The target was a DUF992 domain-containing protein from Hyphomicrobiales, possibly a single domain of the full protein. Its binding site comprised a set of β-strands and nearby loops.

Target sequence: MTACPYQTPALAAGLLLLAAPADAQTRVGDAQMVSVSGRCGKLVVGKRTLTDTCTGKLLNVTYPDGRTGFYFVLADGRIVTFSGMDGDNPTPDTDVVDLDKVIMTRKDTPDKPDVLSATGTCRFGNPMQGPMTVSCEGRLSSGGAFSATFTTDGKPPT

Starting minibinder, 74 residues: MLVKKIEAESYEEAKKKTIELAEKYGYIEYMKWKKEKNTLYLATKKLLFFATMRLNPKTGLIEVEVIIIPRLNQ

Predicted complex (target, then binder):
Amino acid sequence: MTACPYQTPALAAGLLLLAAPADAQTRVGDAQMVSVSGRCGKLVVGKRTLTDTCTGKLLNVTYPDGRTGFYFVLADGRIVTFSGMDGDNPTPDTDVVDLDKVIMTRKDTPDKPDVLSATGTCRFGNPMQGPMTVSCEGRLSSGGAFSATFTTDGKPPT
Amino acid sequence: MLVKKIEAESYEEAKKKTIELAEKYGYIEYMKWKKEKNTLYLATKKLLFFATMRLNPKTGLIEVEVIIIPRLNQ
């Protein structure tokens, strides 16, 4: 095509690669952070049922090596974190994190959390495509089960 | 407390108070202000901080909500 001196808008759009909007994710050092709003449907870790204290805020952090965490924020400011490695996607609409830790922050010492060895998964959809649910489940090495759900309200992540 | 509330008379004061809070936990290795979200992001060796700031129209003060979370890749 002789007369297209323009580099084509399609190539510019392709360079964005349909990545999530820049303001939907924030890089802090090597961490990529996303915050979503919604409703915590369940949060149970071993014998502790924390569902009633779980709030409408969830954080997701990913690292270059595939480390990924889902942070359930509690009303008293504590945080329960499901941490693992980014796994294979079983379908185009579902992502998986293979969990190896549940991290329980203490009320007054955020730099000294309880790190619990675990096996399990988190499954989640695309938060940019309306409401979706993050579901985490598995077992603690100490012998308890854990289970958590958070359903986004469909607002764009921040 | 992993969620901290801070009040300030300006965004500059809010950022300063947030930095002082983070410095209680160690040297700040990374800092980023995102103007479009009114959010300050900080990292120490063990922690990530994100401080969302908003003007309260009833008081005229800047309210800061600081969420403190553990870093996972250490």

Each variant was made from, and compared with, the best design so far, called the baseline. All structures were computed, so every effect on binding is a prediction rather than a measurement.

## Variant 1: position 72

This variant carried serine in place of Leu72, a binder loop residue that contacted target Tyr63, Arg67, Tyr71, Thr81 and Ser83. The swap was predicted to leave a weaker binder and was dropped. Serine kept the backbone hydrogen bond to Tyr63 but packed only against Arg67, suggesting that it was too small to cover this patch.

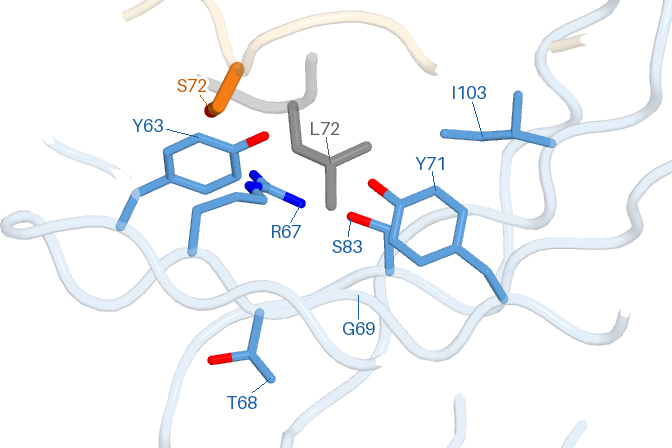
Serine (orange) in place of Leu72 (gray), with target residues in blue, including Tyr63, Arg67 and Tyr71. Only one of the repeated predictions is pictured each time, with dashes for its possible hydrogen bonds; some don't hold up in repeat predictions, and the text doesn't count them.

## Variant 2: position 50

Tyrosine was introduced in place of Phe50, which lay on the binder's fourth strand against target Met33 and Leu59. The mutation likely favored complex formation, and the variant became the baseline. Tyrosine retained both contacts and hydrogen-bonded to target Ser35. Its hydroxyl probably suited the polar edge of this hydrophobic patch.

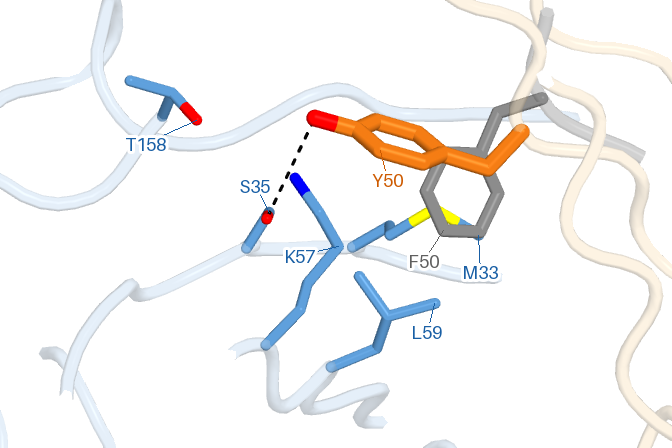
Tyrosine in place of Phe50, with target Met33, Ser35 and Leu59.

## Variant 3: position 72

Threonine was tested in place of Leu72, the loop residue lying across target Tyr63, Tyr71 and their neighbors. Predicted binding was severely impaired, and leucine stayed. Threonine only grazed Tyr63 and lost the backbone hydrogen bond that serine had preserved. Its branching close to the backbone may have disturbed the loop, compounding the loss of packing.

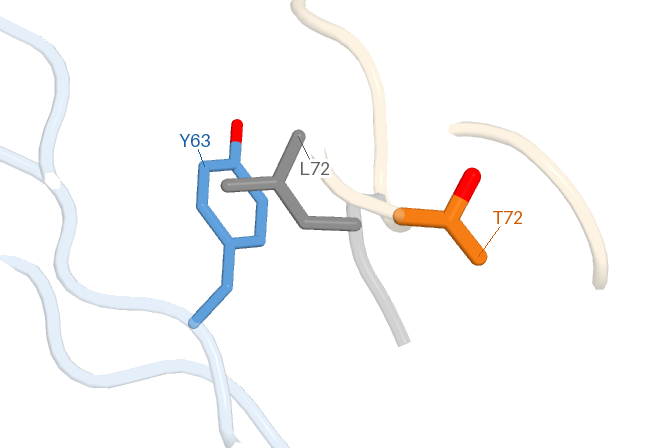
Threonine in place of Leu72 near target Tyr63, with the old binder overlaid on the new pose.

## Variant 4: position 1

The binder's N-terminus received glycine in place of Met1, which had brushed target Lys107, Asp108 and Thr109. With glycine present, the target was predicted to be engaged better than by the baseline, and the mutation was kept. Glycine made only faint contacts, including with target Gly77 and Pro110, while binder Glu65 gained a salt bridge to target Lys57. Removing a bulky side chain that contributed little may have let the binder settle more favorably.

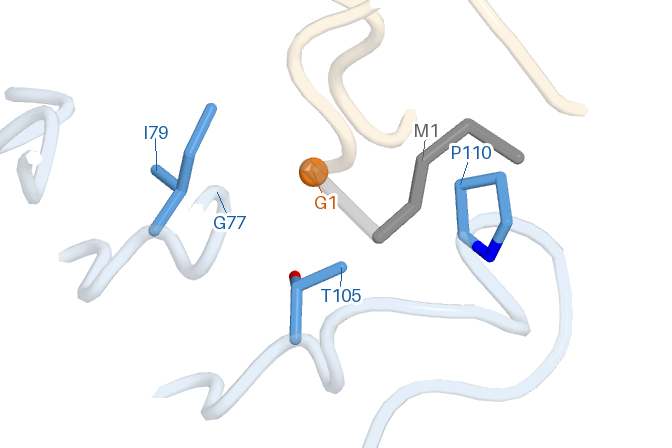
Glycine in place of Met1 near target Gly77, Ile79, Thr105 and Pro110, with the old binder overlaid on the new pose.

## Variant 5: position 2

Next came glycine in place of Leu2, which rested on target Pro110 from the same terminal loop. Following this mutation, the design was predicted to bind more strongly and became the baseline. Gly2 formed a main-chain hydrogen bond with target Gly77, and binder Ile69 regained contact with target Ile79. Glycine's flexibility plausibly allowed the two backbones to meet.

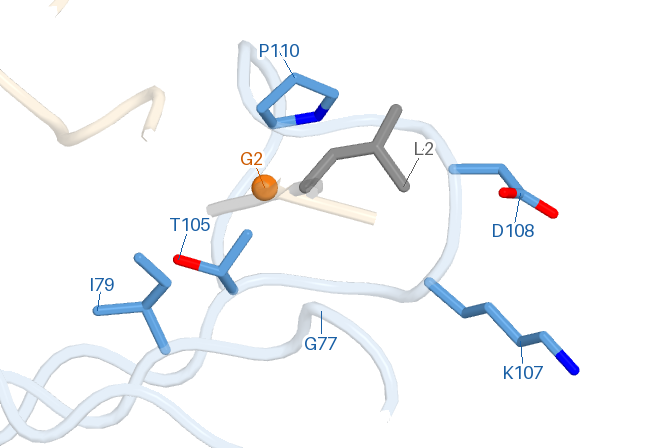
Glycine in place of Leu2, with target Gly77, Ile79 and Pro110.

## Variant 6: positions 4, 32, 37 and 50

This variant combined arginine in place of Lys4, serine in place of Lys32, asparagine in place of Lys37 and arginine in place of Tyr50. Lys4 and Lys37 had scarcely reached the target. Lys32, on the second strand, had contacted target Thr26 and the Arg27 backbone, while Tyr50 lay against target Met33, Ser35 and Leu59.

Introducing the set gave tighter predicted binding, and all four mutations were carried forward. Arg50 kept Met33 and Ser35, gave up Leu59 and hydrogen-bonded to target Thr158, whereas the other new residues made little or no contact. Arginine's long stem and polar tip may have suited this spot, but no mutation's contribution was isolated.

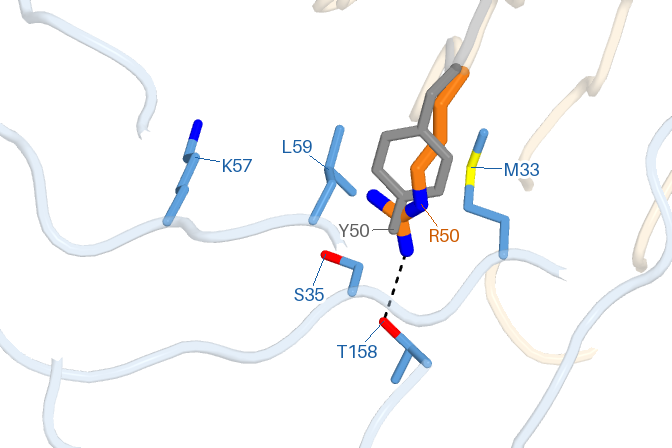
Arginine in place of Tyr50, with target Met33, Ser35, Leu59 and Thr158.

## Variant 7: position 37

Lysine was restored in place of Asn37, a loop residue that lightly touched target Thr158. The reversal likely left complex formation unaffected, so asparagine remained. Lysine packed against Thr158 and hydrogen-bonded to target Thr26, but binder Lys34 lost its own bond to Thr26. The gain and loss may have canceled.

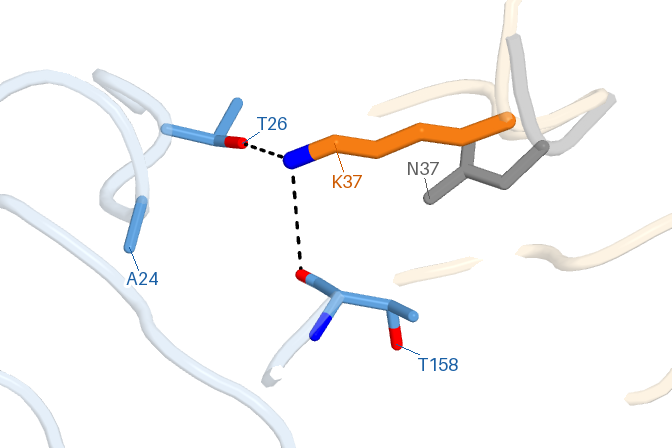
Lysine in place of Asn37, with target Ala24, Thr26 and Thr158.

## Variant 8: position 4

The first strand received valine in place of Arg4, which skimmed target Asp108 and Pro110. In predicted binding, the variant was essentially unchanged, and the baseline stood. Valine made no lasting target contact, consistent with a position peripheral to the interface.

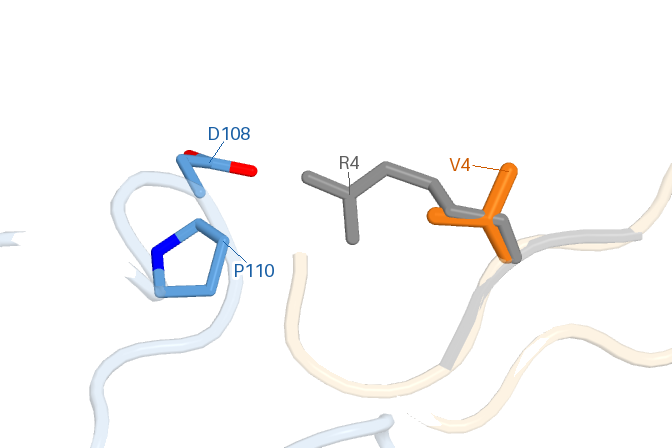
Valine in place of Arg4, with target Asp108 and Pro110.

## Variant 9: position 48

Lysine was put in place of Leu48, which sat on the fourth strand against target Met33 and Val61. With lysine there, modeled engagement was far worse than for the baseline, and the mutation was discarded. Lysine formed a salt bridge with target Asp30, hydrogen-bonded to the target's Val28 backbone and touched its Met33 and Tyr63, but left Val61. Binder Ile69 and Leu72 also lost some packing. The new polar bonds apparently could not make up for the lost hydrophobic fit.

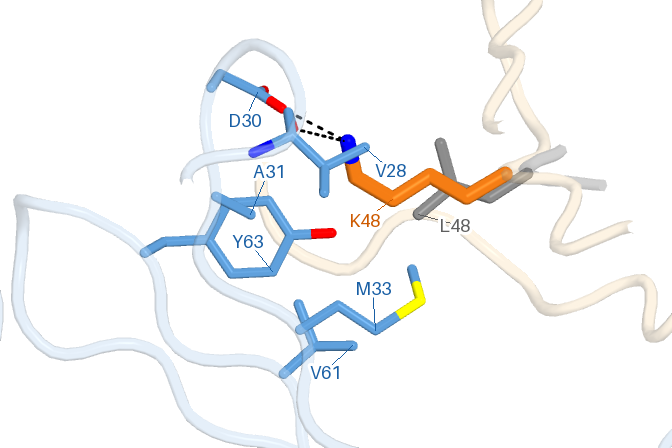
Lysine in place of Leu48, with target Val28, Asp30, Met33 and Val61.

## Variant 10: position 47

This variant had glutamine in place of Leu47, a fourth-strand residue in contact with target Asp111. After the mutation, the design was expected to bind more weakly, and leucine was retained. Glutamine found no stable target partner, and binder Tyr25 and Ile68 both parted from target Pro110. Leucine probably helped hold these binder residues against that target loop.

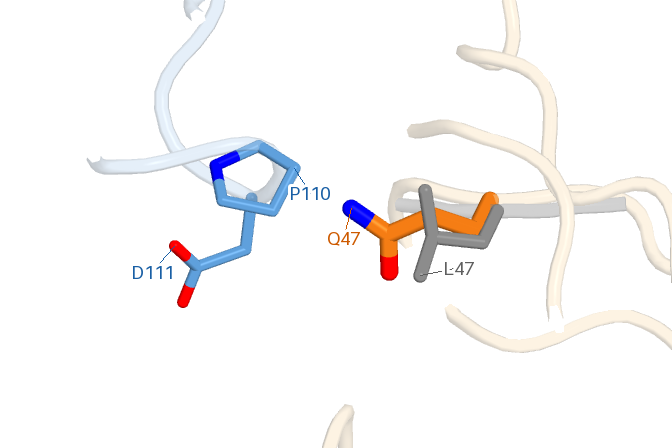
Glutamine in place of Leu47, with target Pro110 and Asp111.

## Variant 11: position 42

Isoleucine was tried in place of Leu42, a third-strand residue in marginal contact with target Val28. Predicted binding held steady, and the baseline was kept. Isoleucine was just as marginal, so exchanging these similar side chains presumably altered little at the interface.

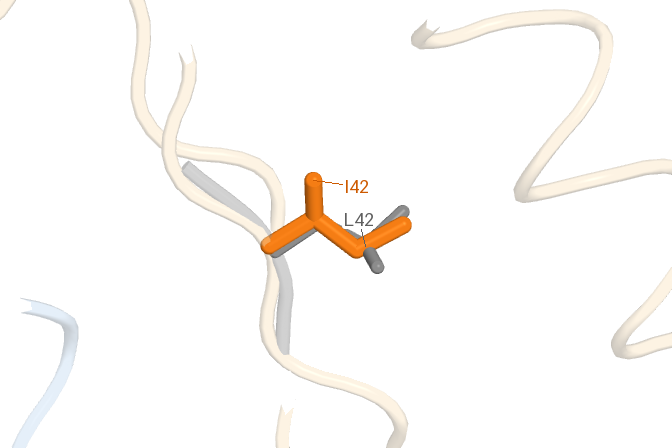
Isoleucine in place of Leu42, with no target residue near enough to be drawn.

## Variant 12: positions 30, 47, 50 and 67

The mutations were lysine in place of Tyr30, isoleucine in place of Leu47, aspartate in place of Arg50 and phenylalanine in place of Ile67, all on strands. On the target, Tyr30 had contacted Arg27 through Gly29; Leu47, Asp111; Arg50, Met33, Ser35 and Thr158; and Ile67, Lys57 and Leu59.

Swapping in all four was predicted to leave a much weaker binder, and none was kept. Lys30 lost Arg27, and Asp50 touched only Leu59. Ile47 and Phe67 preserved the earlier contacts, with Phe67 adding target Val73, but the salt bridge from binder Glu65 to Lys57 disappeared. Any of these losses could have contributed, and the mutations' effects could not be separated.

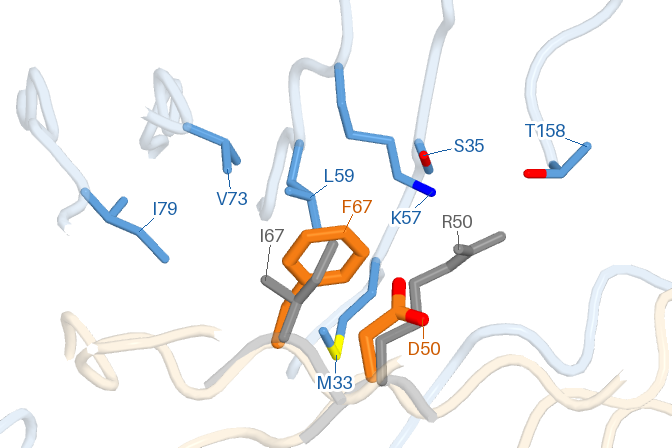
Aspartate in place of Arg50 and phenylalanine in place of Ile67, with target Met33, Lys57, Leu59 and Val73.

## Variant 13: positions 41, 42, 50 and 67

This variant combined methionine in place of Tyr41, valine in place of Leu42, lysine in place of Arg50 and serine in place of Ile67. Tyr41, on the third strand, had covered target Thr26, Val28 and Met33, and the others had the contacts described above.

Together, the mutations likely had little effect on complex formation, and they were not adopted. Met41 covered the same residues, and Val42 stayed peripheral. Lys50 still reached target Met33, Ser35 and Thr158, while Ser67 hydrogen-bonded to target Lys57 and touched Leu59. Keeping the same partners may explain the tolerance, although opposing effects could have been hidden.

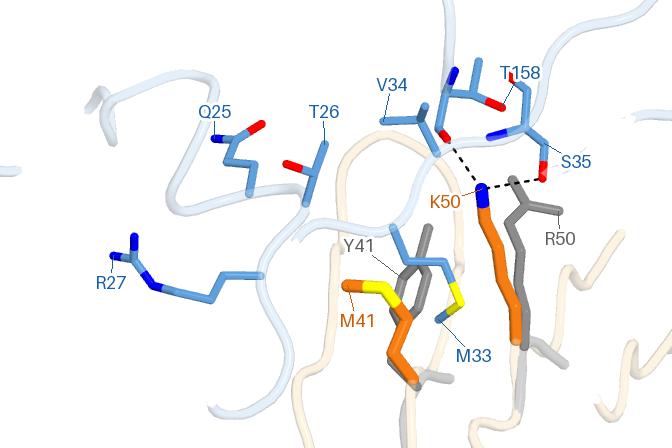
Lysine in place of Arg50 and methionine in place of Tyr41, with target Thr26, Met33, Ser35 and Thr158.

## Variant 14: position 72

Phenylalanine was introduced in place of Leu72, which still spanned target Tyr63, Arg67, Tyr71, Thr81 and Ser83. Computed binding was impaired, and the baseline stood. The backbone hydrogen bond and the packing against Tyr63 and Arg67 survived, but the ring traded the remaining contacts for target Ile103. Taken with serine and threonine, this suggested that leucine's shape mattered as well as its hydrophobicity.

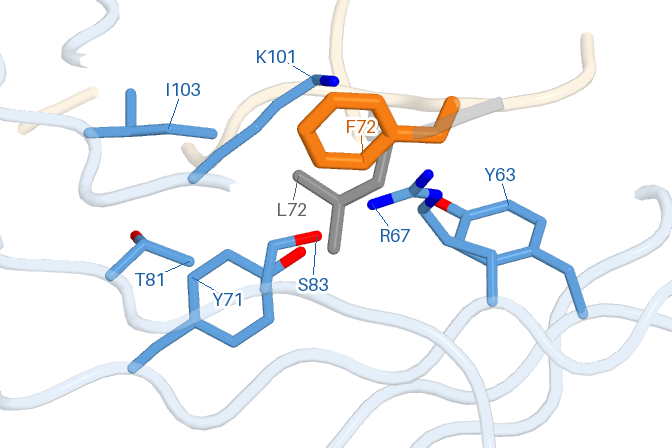
Phenylalanine in place of Leu72, with target Tyr63, Arg67, Tyr71 and Ile103.

## Variant 15: position 41

Glutamine was tested in place of Tyr41, which lay over target Thr26, Val28 and Met33. With glutamine present, the target was predicted to be engaged about as well as by the baseline, and tyrosine stayed. Glutamine packed against Val28 and Met33 and hydrogen-bonded to the Thr26 backbone. As with methionine, a long side chain seemed sufficient without an aromatic ring.

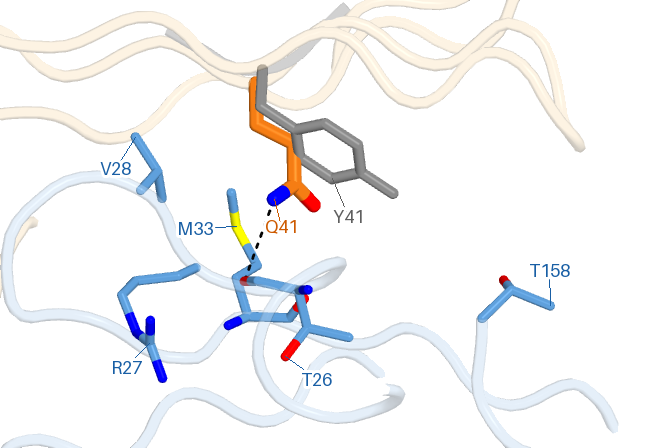
Glutamine in place of Tyr41, with target Thr26, Val28 and Met33.

## Variant 16: position 70

The fifth strand received arginine in place of Pro70, which packed against target Tyr71 and made a backbone hydrogen bond to it. Following the mutation, the design was predicted to bind more weakly, and proline was retained. Arginine kept the hydrogen bond but packed against target Pro113 instead. Proline's compact, rigid ring probably fitted the tyrosine better.

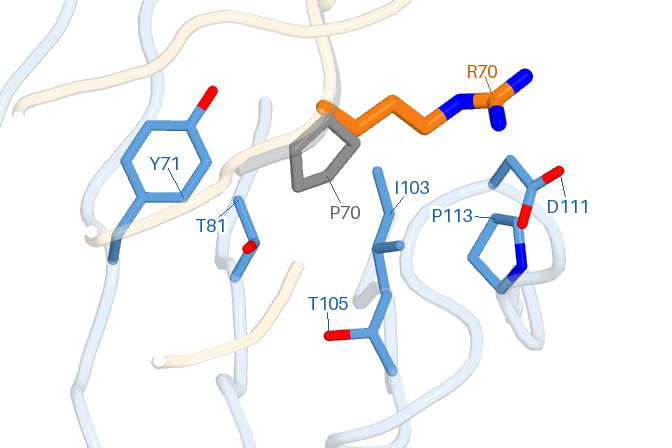
Arginine in place of Pro70, with target Tyr71 and Pro113.

## Final design

Variant 6 was the best design, with predicted binding far better than the start. It carried glycine in place of both Met1 and Leu2, arginine in place of both Lys4 and Phe50, serine in place of Lys32 and asparagine in place of Lys37. Its interface was modeled with confidence.

Final sequence: GGVRKIEAESYEEAKKKTIELAEKYGYIEYMSWKKENNTLYLATKKLLFRATMRLNPKTGLIEVEVIIIPRLNQ

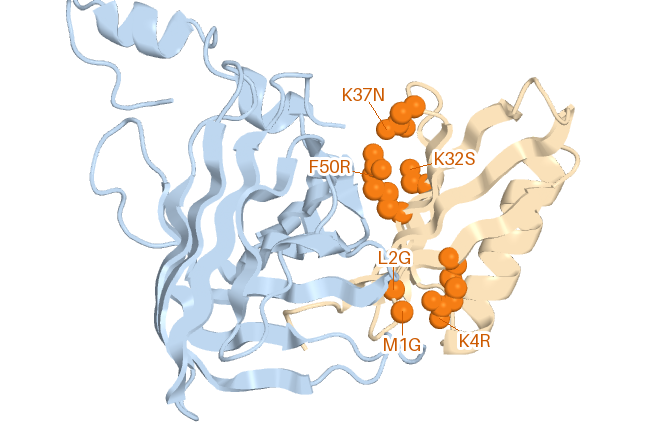
The final complex, with the target pale blue, the binder pale orange and side chains that differ from the start as orange spheres.

## What the predictions favored

The predictions favored hydrophobic packing on the target's strands: binder Leu48 on Met33 and Val61, binder Pro70 on Tyr71, and binder Leu72 across the patch around Tyr63. Binder Leu47 was favored beside the target's Pro110–Asp111 loop. At the edges, they favored glycine at binder positions 1 and 2, near target Gly77, and a long, polar-tipped side chain at position 50 able to reach target Met33 and Ser35.

Binder positions 4, 37, 41 and 42 tolerated the replacements tried. The predictions argued against burying a charge such as lysine at 48, placing polar glutamine at 47 or arginine at 70, and using a small polar or bulky aromatic residue at 72. New polar bonds were not favored when they came at the cost of the central hydrophobic packing.